Biochemist: The starting design is a 94-residue minibinder against the protein component of ribonuclease P from Actinomycetaceae.

The target sequence is MLSSDHRMRRSEDFAAAFSGVRGNSRRLQVAIGENHAADEITGPHPVRVGFAVSKKVGNSVVRHRLTRQLRHIVREKLGELNDGECVVVRAFPAANGSTYAQLTADFDRALHRARKQQTGQRTRRN

The binder sequence is HIDYEAYIKFFERMLKYFASSPKVDWNDPEARKAYESIKRRLKNLKKSPLSRKELRKLLADAWFAGEQYAGLEGDTPEERELLSEAARLWRKLN

Here is the predicted structure of the unmutated complex.
Amino acid sequence: MLSSDHRMRRSEDFAAAFSGVRGNSRRLQVAIGENHAADEITGPHPVRVGFAVSKKVGNSVVRHRLTRQLRHIVREKLGELNDGECVVVRAFPAANGSTYAQLTADFDRALHRARKQQTGQRTRRN
Amino acid sequence: HIDYEAYIKFFERMLKYFASSPKVDWNDPEARKAYESIKRRLKNLKKSPLSRKELRKLLADAWFAGEQYAGLEGDTPEERELLSEAARLWRKLN
């Protein structure tokens, strides 16, 4: 389970992530942004991670199990995420019935693709 | 200076999308609460400007509710336009 410092609780953090870069895989999307609301933060916050598993993916049992699997994957990969970031992991319907290994590989692919978009954006703004 | 009319139009579009989406489960009390809360807050915005912080919060709440309860995921051109407008307006408040 992710510690409270890494849990995304505010809709503003979700908006920050969704307005940033996104990388897709077959089963997952990773969205990455930064929330610059300085009213509560004087330095980079620990990375905050949220999950978007809509009713399209499956029934409540499926969604709960999937969210738990994704939490475990992200906890093991916190070292690949950066302080100051808001990260949302979205599950597509193809995630229903997937193995932990498939979800882990898809998370890695989606994260890599999101990171490439960040690098491309910075390079093109020169 | 905040262009409140652009935000009002966006919230009206979001509520219309939410109300018409076949993906919304109207038996879910959280979906109903989110819809009614945003509707009420939009009515208040039409009467009196919100602070930048309050408007930012309303935008984030409407966006989250659209994605979470109304399946606003960019599956159609309409959804993609609405998501694009949400992101544009969000950046103007940050």

How does the binder sit?

Structural biologist: All structures and outcomes here are computed, not measured in experiments. The binder's third helix lies along a target helix. Binder R56 forms a salt bridge with target E12, binder K57 and D61 hydrogen-bond to target S11, and binder W63 and F64 cover target F14, A15, F18 and S19. The fourth helix adds A87, W90 and R91 around target S19, while acidic binder residues pair with target K55, K56 and R90.

Biochemist: Taking that as the parent, what does the binder replacement W90->Y do?

Structural biologist: The predicted effect is neutral, so the parent stays. Tryptophan spans target E12, A15, A16 and S19. The smaller tyrosine keeps A15 and hydrogen-bonds to the E12 backbone, which may make up for the lost coverage.

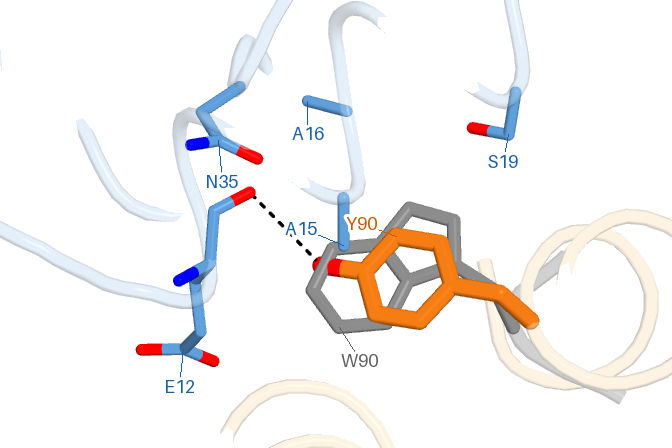
Binder W90->Y, with the old side chain gray, the new one orange, and target E12, A15, A16 and S19 blue. Here and below, any dashes link polar atoms that lie close in one sampled model; the text goes by what most predictions agree on, which may be fewer bonds.

Biochemist: What about D28->S, A60->E and F64->L together?

Structural biologist: The predicted effect is strongly negative, and the variant cannot be placed reliably. In the parent, binder loop residue D28 pairs with target K55, A60 nestles against target S11 and E12, and F64 meets target F14. A lost charge pair, an acid beside E12 or a missing aromatic ring could each contribute.

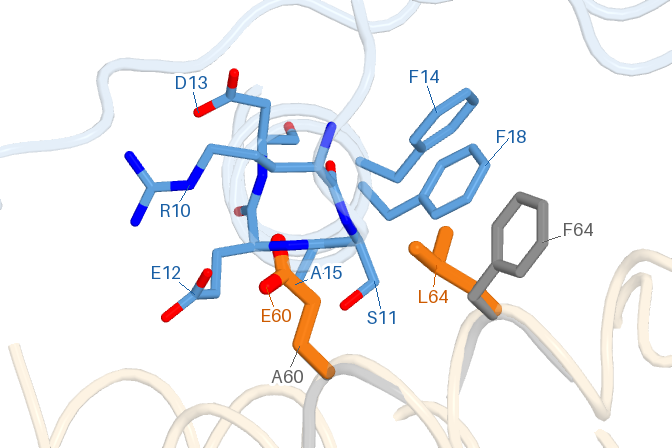
Binder A60->E and F64->L, laid onto the parent's pose, near target S11, E12 and F14.

Biochemist: And D61->Y alone?

Structural biologist: It has a large negative predicted effect. Aspartate hydrogen-bonds to target S11, whereas tyrosine only grazes it, and binder R91 also loses its bond to the target S19 backbone. The site seems to suit a compact carboxylate that can accept a hydrogen bond.

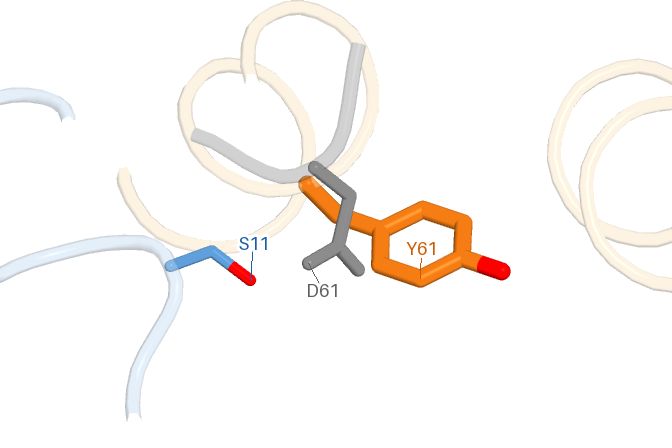
Binder D61->Y beside target S11.

Biochemist: Suppose R56->Y accompanies W90->Y.

Structural biologist: The prediction is strongly negative. Binder Y56 rests against target E12 without the salt bridge. Y90 contacts target A15, A16 and S19, bonding to the A16 backbone, while binder A87 leaves S19. Since W90->Y alone is neutral, the lost charge pair is the likelier cause, although Y90 sits differently here.

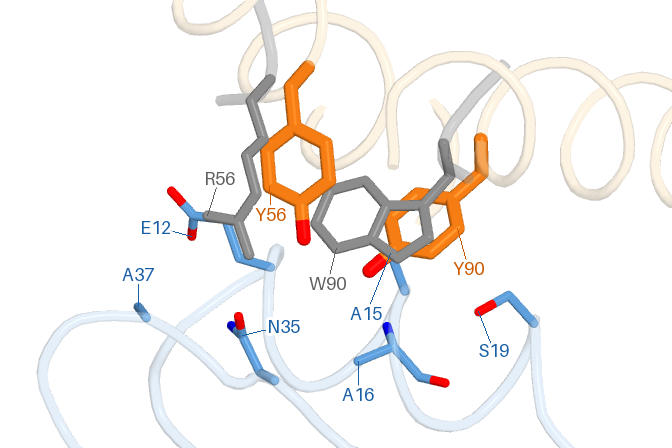
Binder R56->Y and W90->Y with target E12, A15, A16 and S19.

Biochemist: How do A60->E, F64->Y and W90->K fare?

Structural biologist: Their predicted effect is very negative, with no dependable model of the complex. Glutamate may crowd and repel target E12 where alanine fits, and lysine lacks tryptophan's broad face for target A15 and A16. The ring by target F14 also gains a hydroxyl, but these contributions cannot be separated.

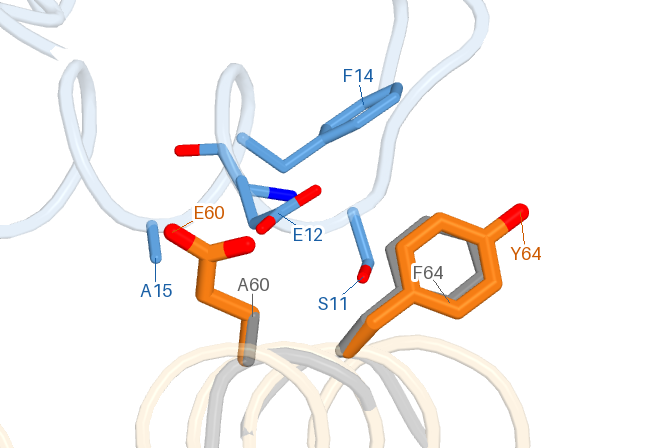
Binder A60->E and F64->Y, superimposed on the parent's pose, with target S11, E12, F14 and A15.

Biochemist: What happens with E67->W, E73->Q and R91->E?

Structural biologist: The predicted effect is negative. Binder E67, on the third helix, pairs with target R90, and loop residue E73 with target K56 and R90. W67 instead lies against target F14, F18, A52 and R90, while Q73 hydrogen-bonds to target S54 and, through backbone, R90. Binder positions 87 and 91 largely let go of target S19. The added packing apparently cannot repay the lost salt bridges and S19 contacts.

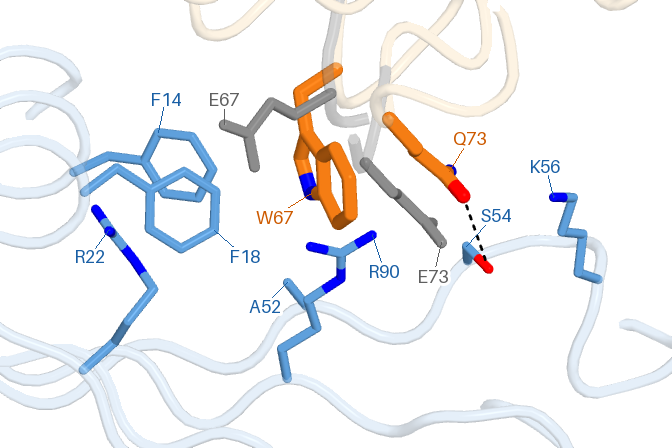
Binder E67->W and E73->Q among target F14, F18, S54, K56 and R90.

Biochemist: What of D25->M, K57->R and E67->P?

Structural biologist: These give a strongly negative prediction and an uncertain placement. The parent's loop residue D25 hardly reaches target K55, and arginine would preserve K57's charge near target S11. I suspect proline, which removes the acid facing target R90 and can distort a helix, but it is not tested alone.

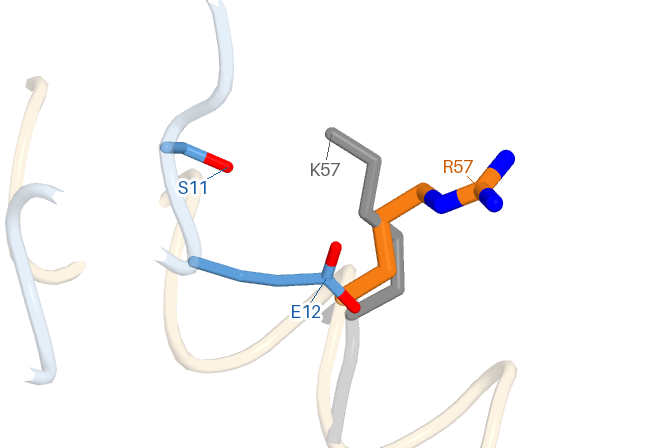
Binder K57->R next to target S11 and E12.

Biochemist: And F64->Y with W90->F?

Structural biologist: The predicted effect is positive, and this variant becomes the parent. Binder Y64 keeps target F14 and also reaches S11, while F90 covers just target A15 and A16. Tyrosine plausibly suits the polar edge of this nonpolar patch, and phenylalanine its alanine methyl groups, though the credit belongs to the pair.

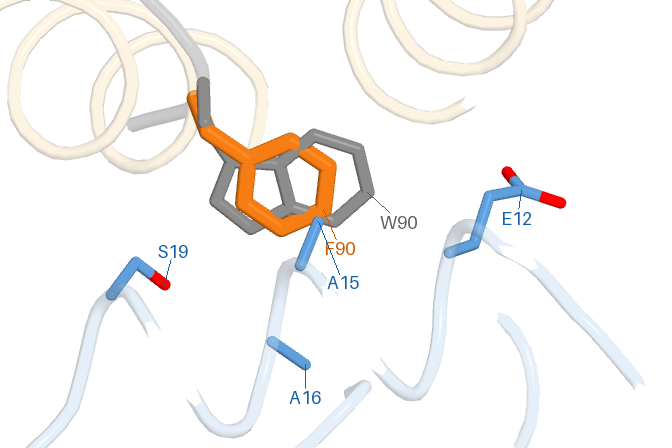
Binder W90->F facing target E12, A15, A16 and S19.

Biochemist: From that parent, what do R40->K, E67->D and E73->D do?

Structural biologist: Their predicted effect is positive, so all are carried forward. Binder D67 retains the salt bridge to target R90 and adds contact with F14. Position 73 trades its hydrogen bond to target S54 for a salt bridge with target K56 and contact with R90. Position 40, on the second helix, has no lasting contact either way.

Elsewhere, binder D25 pairs with target K55, binder R56 meets target A37, and binder K23 lies near the like charge of target K56. Shorter acids may fit this basic surface better.

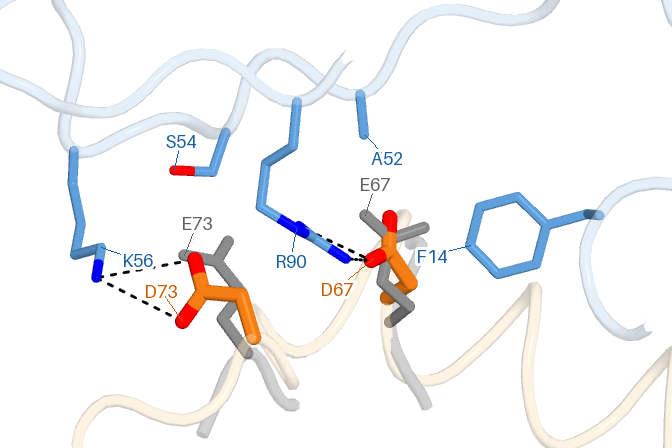
Binder E67->D and E73->D with target F14, S54, K56 and R90.

Biochemist: How about D25->E, W63->N and D67->Y?

Structural biologist: The computed effect is sharply negative, leaving no trustworthy arrangement. Glutamate keeps the charge that faces target K55. However, asparagine is unlikely to cover target A15, F18 and S19 as tryptophan does, and tyrosine cannot form the salt bridge to target R90. Either loss could matter.

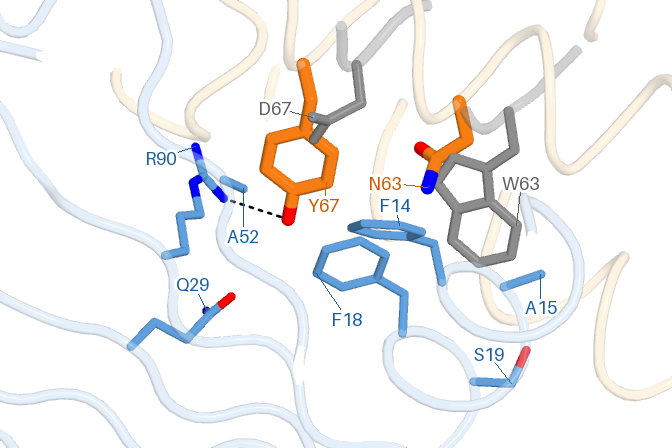
Binder W63->N and D67->Y near target F14, A15, F18, S19 and R90.

Biochemist: What follows from R56->S and W63->L?

Structural biologist: A strongly negative predicted effect, with the binder's position unresolved. The parent's R56 engages target E12, N35 and A37, and serine has neither its charge nor its reach. Leucine stays hydrophobic but offers less surface to target A15 and F18. Both replacements may loosen the third helix's hold.

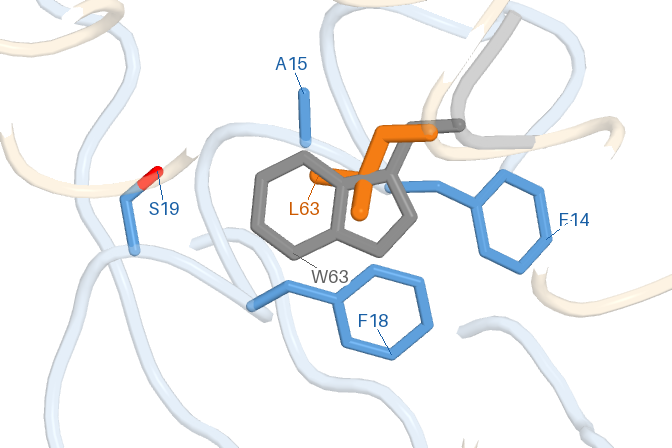
Binder W63->L opposite target F14, A15, F18 and S19.

Biochemist: And K23->Y by itself?

Structural biologist: The predicted effect is positive, making this the new parent. A binder loop lysine close to target K56 gives way to a ring lying against target K55 and K56. That probably relieves repulsion and uses the lysines' hydrocarbon stems as a packing surface. Binder G71 gains a backbone hydrogen bond to target K56, and D73 bonds to target S54, although binder D25 and W63 lose target K55 and S19, respectively.

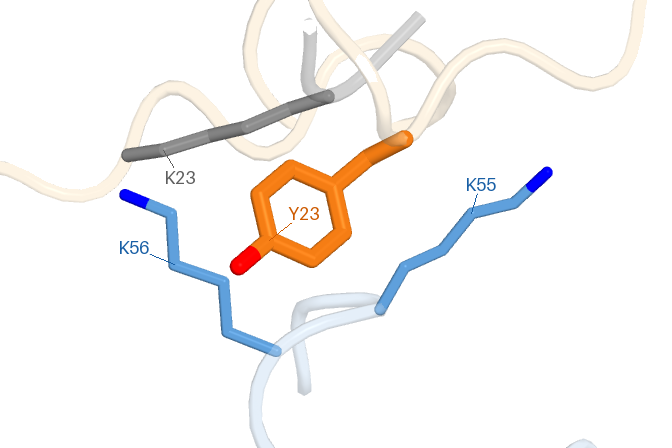
Binder K23->Y alongside target K55 and K56.

Biochemist: What do D61->S and F90->H give?

Structural biologist: The prediction is heavily negative. Binder S61 scarcely contacts target S11, so that hydrogen bond goes, as does binder R56's bond to target N35. H90 keeps target A15 and A16 and exchanges contact with E12 for a hydrogen bond to S19. The loss at S11 echoes D61->Y, but a more polar ring over the alanines may also cost something.

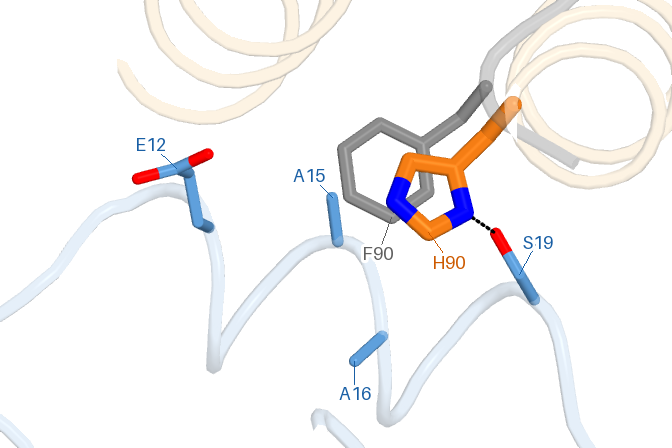
Binder F90->H with target E12, A15, A16 and S19.

Biochemist: What about Y23->Q, A60->T and Q68->W?

Structural biologist: Their predicted effect is strongly negative, and no convincing complex emerges. Glutamine gives up the ring against target K55 and K56. Branched threonine may crowd target S11 and E12, and tryptophan adds bulk where the third helix only brushes target K55. Which matters most is unclear.

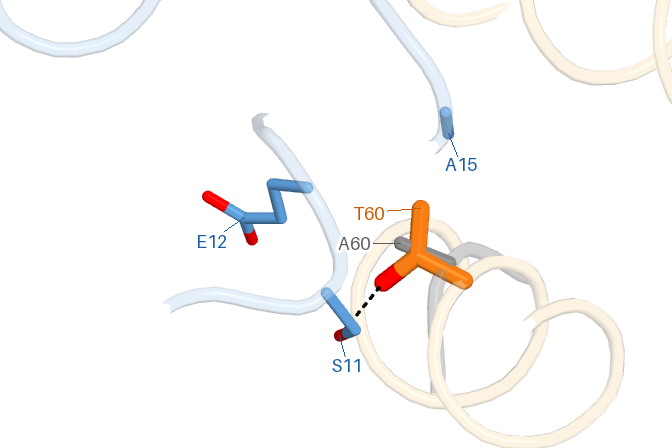
Binder A60->T near target S11, E12 and A15.

Biochemist: How does a variant with K53->Q, R91->V and N94->Y compare?

Structural biologist: The predicted effect is about neutral, and the parent is kept. On the third helix, Q53 hydrogen-bonds to target D39, where lysine has no stable partner. Terminal Y94 settles against target H36, which asparagine only skims. V91 loses the bond to the target S19 backbone, so gains and losses may cancel.

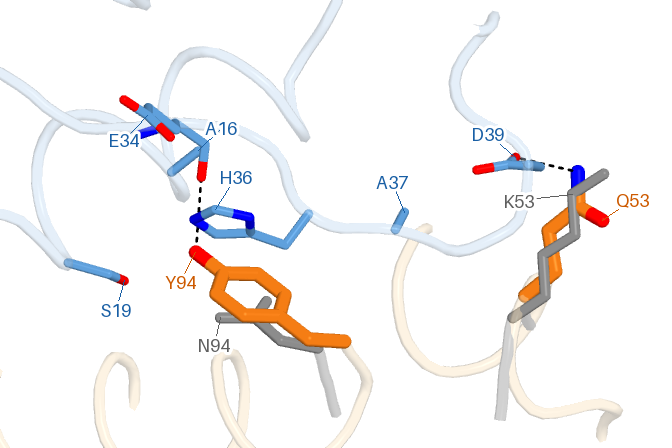
Binder K53->Q and N94->Y with target S19, H36 and D39.

Biochemist: And K53->N, W63->M and R91->H?

Structural biologist: That comes out negative in the prediction. Binder W63 covers target F14, A15 and F18, but methionine reaches only A15. Position 53 remains unengaged, H91 preserves the bond to the target S19 backbone, and binder D73 gains contact with target R90. Lost aromatic packing is therefore the likeliest explanation, though it is not isolated.

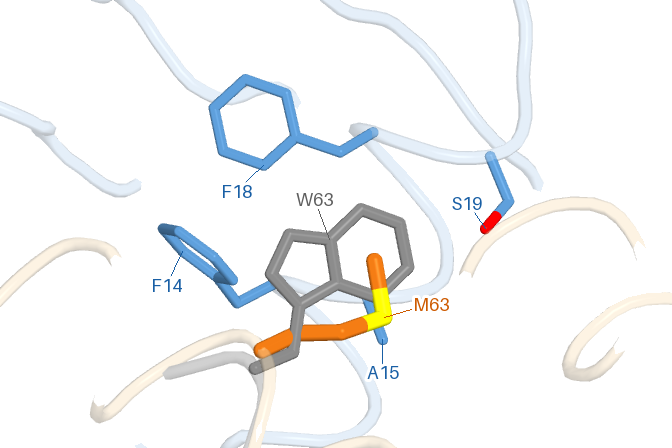
Binder W63->M beside target F14, A15, F18 and S19.

Biochemist: What happens with R56->E, D75->Q and F90->D?

Structural biologist: The predicted effect is strongly negative, and the binder shifts. E56 loses arginine's links to target E12 and N35. Loop residue Q75 touches target P93 in place of the salt bridge with target K56, and D90 abandons target E12, A15 and A16. Binder K57, D67 and A87 lose contacts too. Repulsion between the new acids and target E12 may compound the loss of charge pairs and packing.

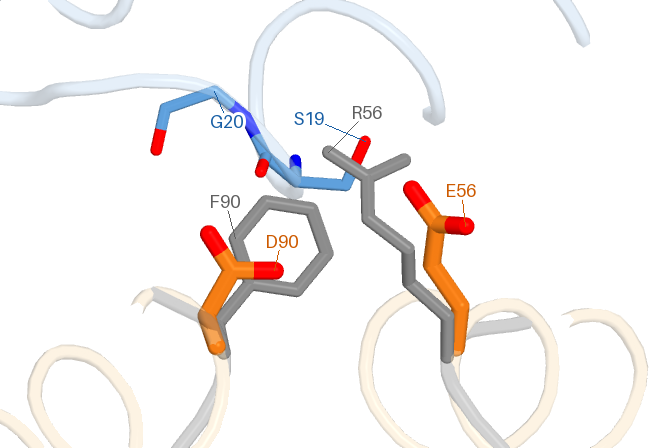
Binder R56->E and F90->D, with the parent laid onto the new pose, and target S19 and G20.

Biochemist: Which design is best overall?

Structural biologist: The parent carrying K23->Y, R40->K, F64->Y, E67->D, E73->D and W90->F. Relative to the start, the predicted effect is strongly positive, and the interface is modelled with confidence.

Its sequence is HIDYEAYIKFFERMLKYFASSPYVDWNDPEARKAYESIKKRLKNLKKSPLSRKELRKLLADAWYAGDQYAGLDGDTPEERELLSEAARLFRKLN

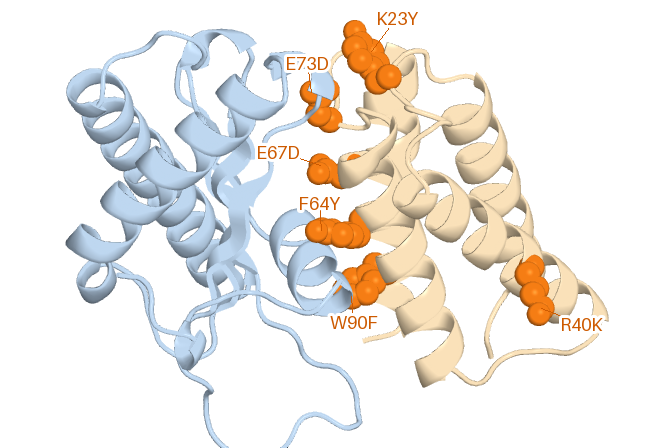
The whole final complex, with the target pale blue, the binder pale orange, and side chains that differ from the start as orange spheres.

Biochemist: So what does this target want from a binder?

Structural biologist: The predictions favor aromatic cover for target F14, A15, A16 and F18, supplied by binder W63, Y64 and F90, with some latitude in the ring at 90. Beside that patch, they favor binder R56 pairing with target E12, D61 hydrogen-bonding to target S11, and a small A60 between them.

On the target's basic side, they favor short acids, with binder D67 facing target R90 and binder D73 and D75, joined by E79, around target K56. Tyrosine is preferred to lysine at binder position 23, against target K55 and K56. Binder positions 53, 91 and 94 look more tolerant.

They argue against like charges near target E12 or K56, shrinking binder W63, enlarging A60, giving up D61's hydrogen bond, or removing the charge at binder position 56 or 67. The preferences for Y23 and D61 rest on single replacements, while most of the others are inferred from combinations.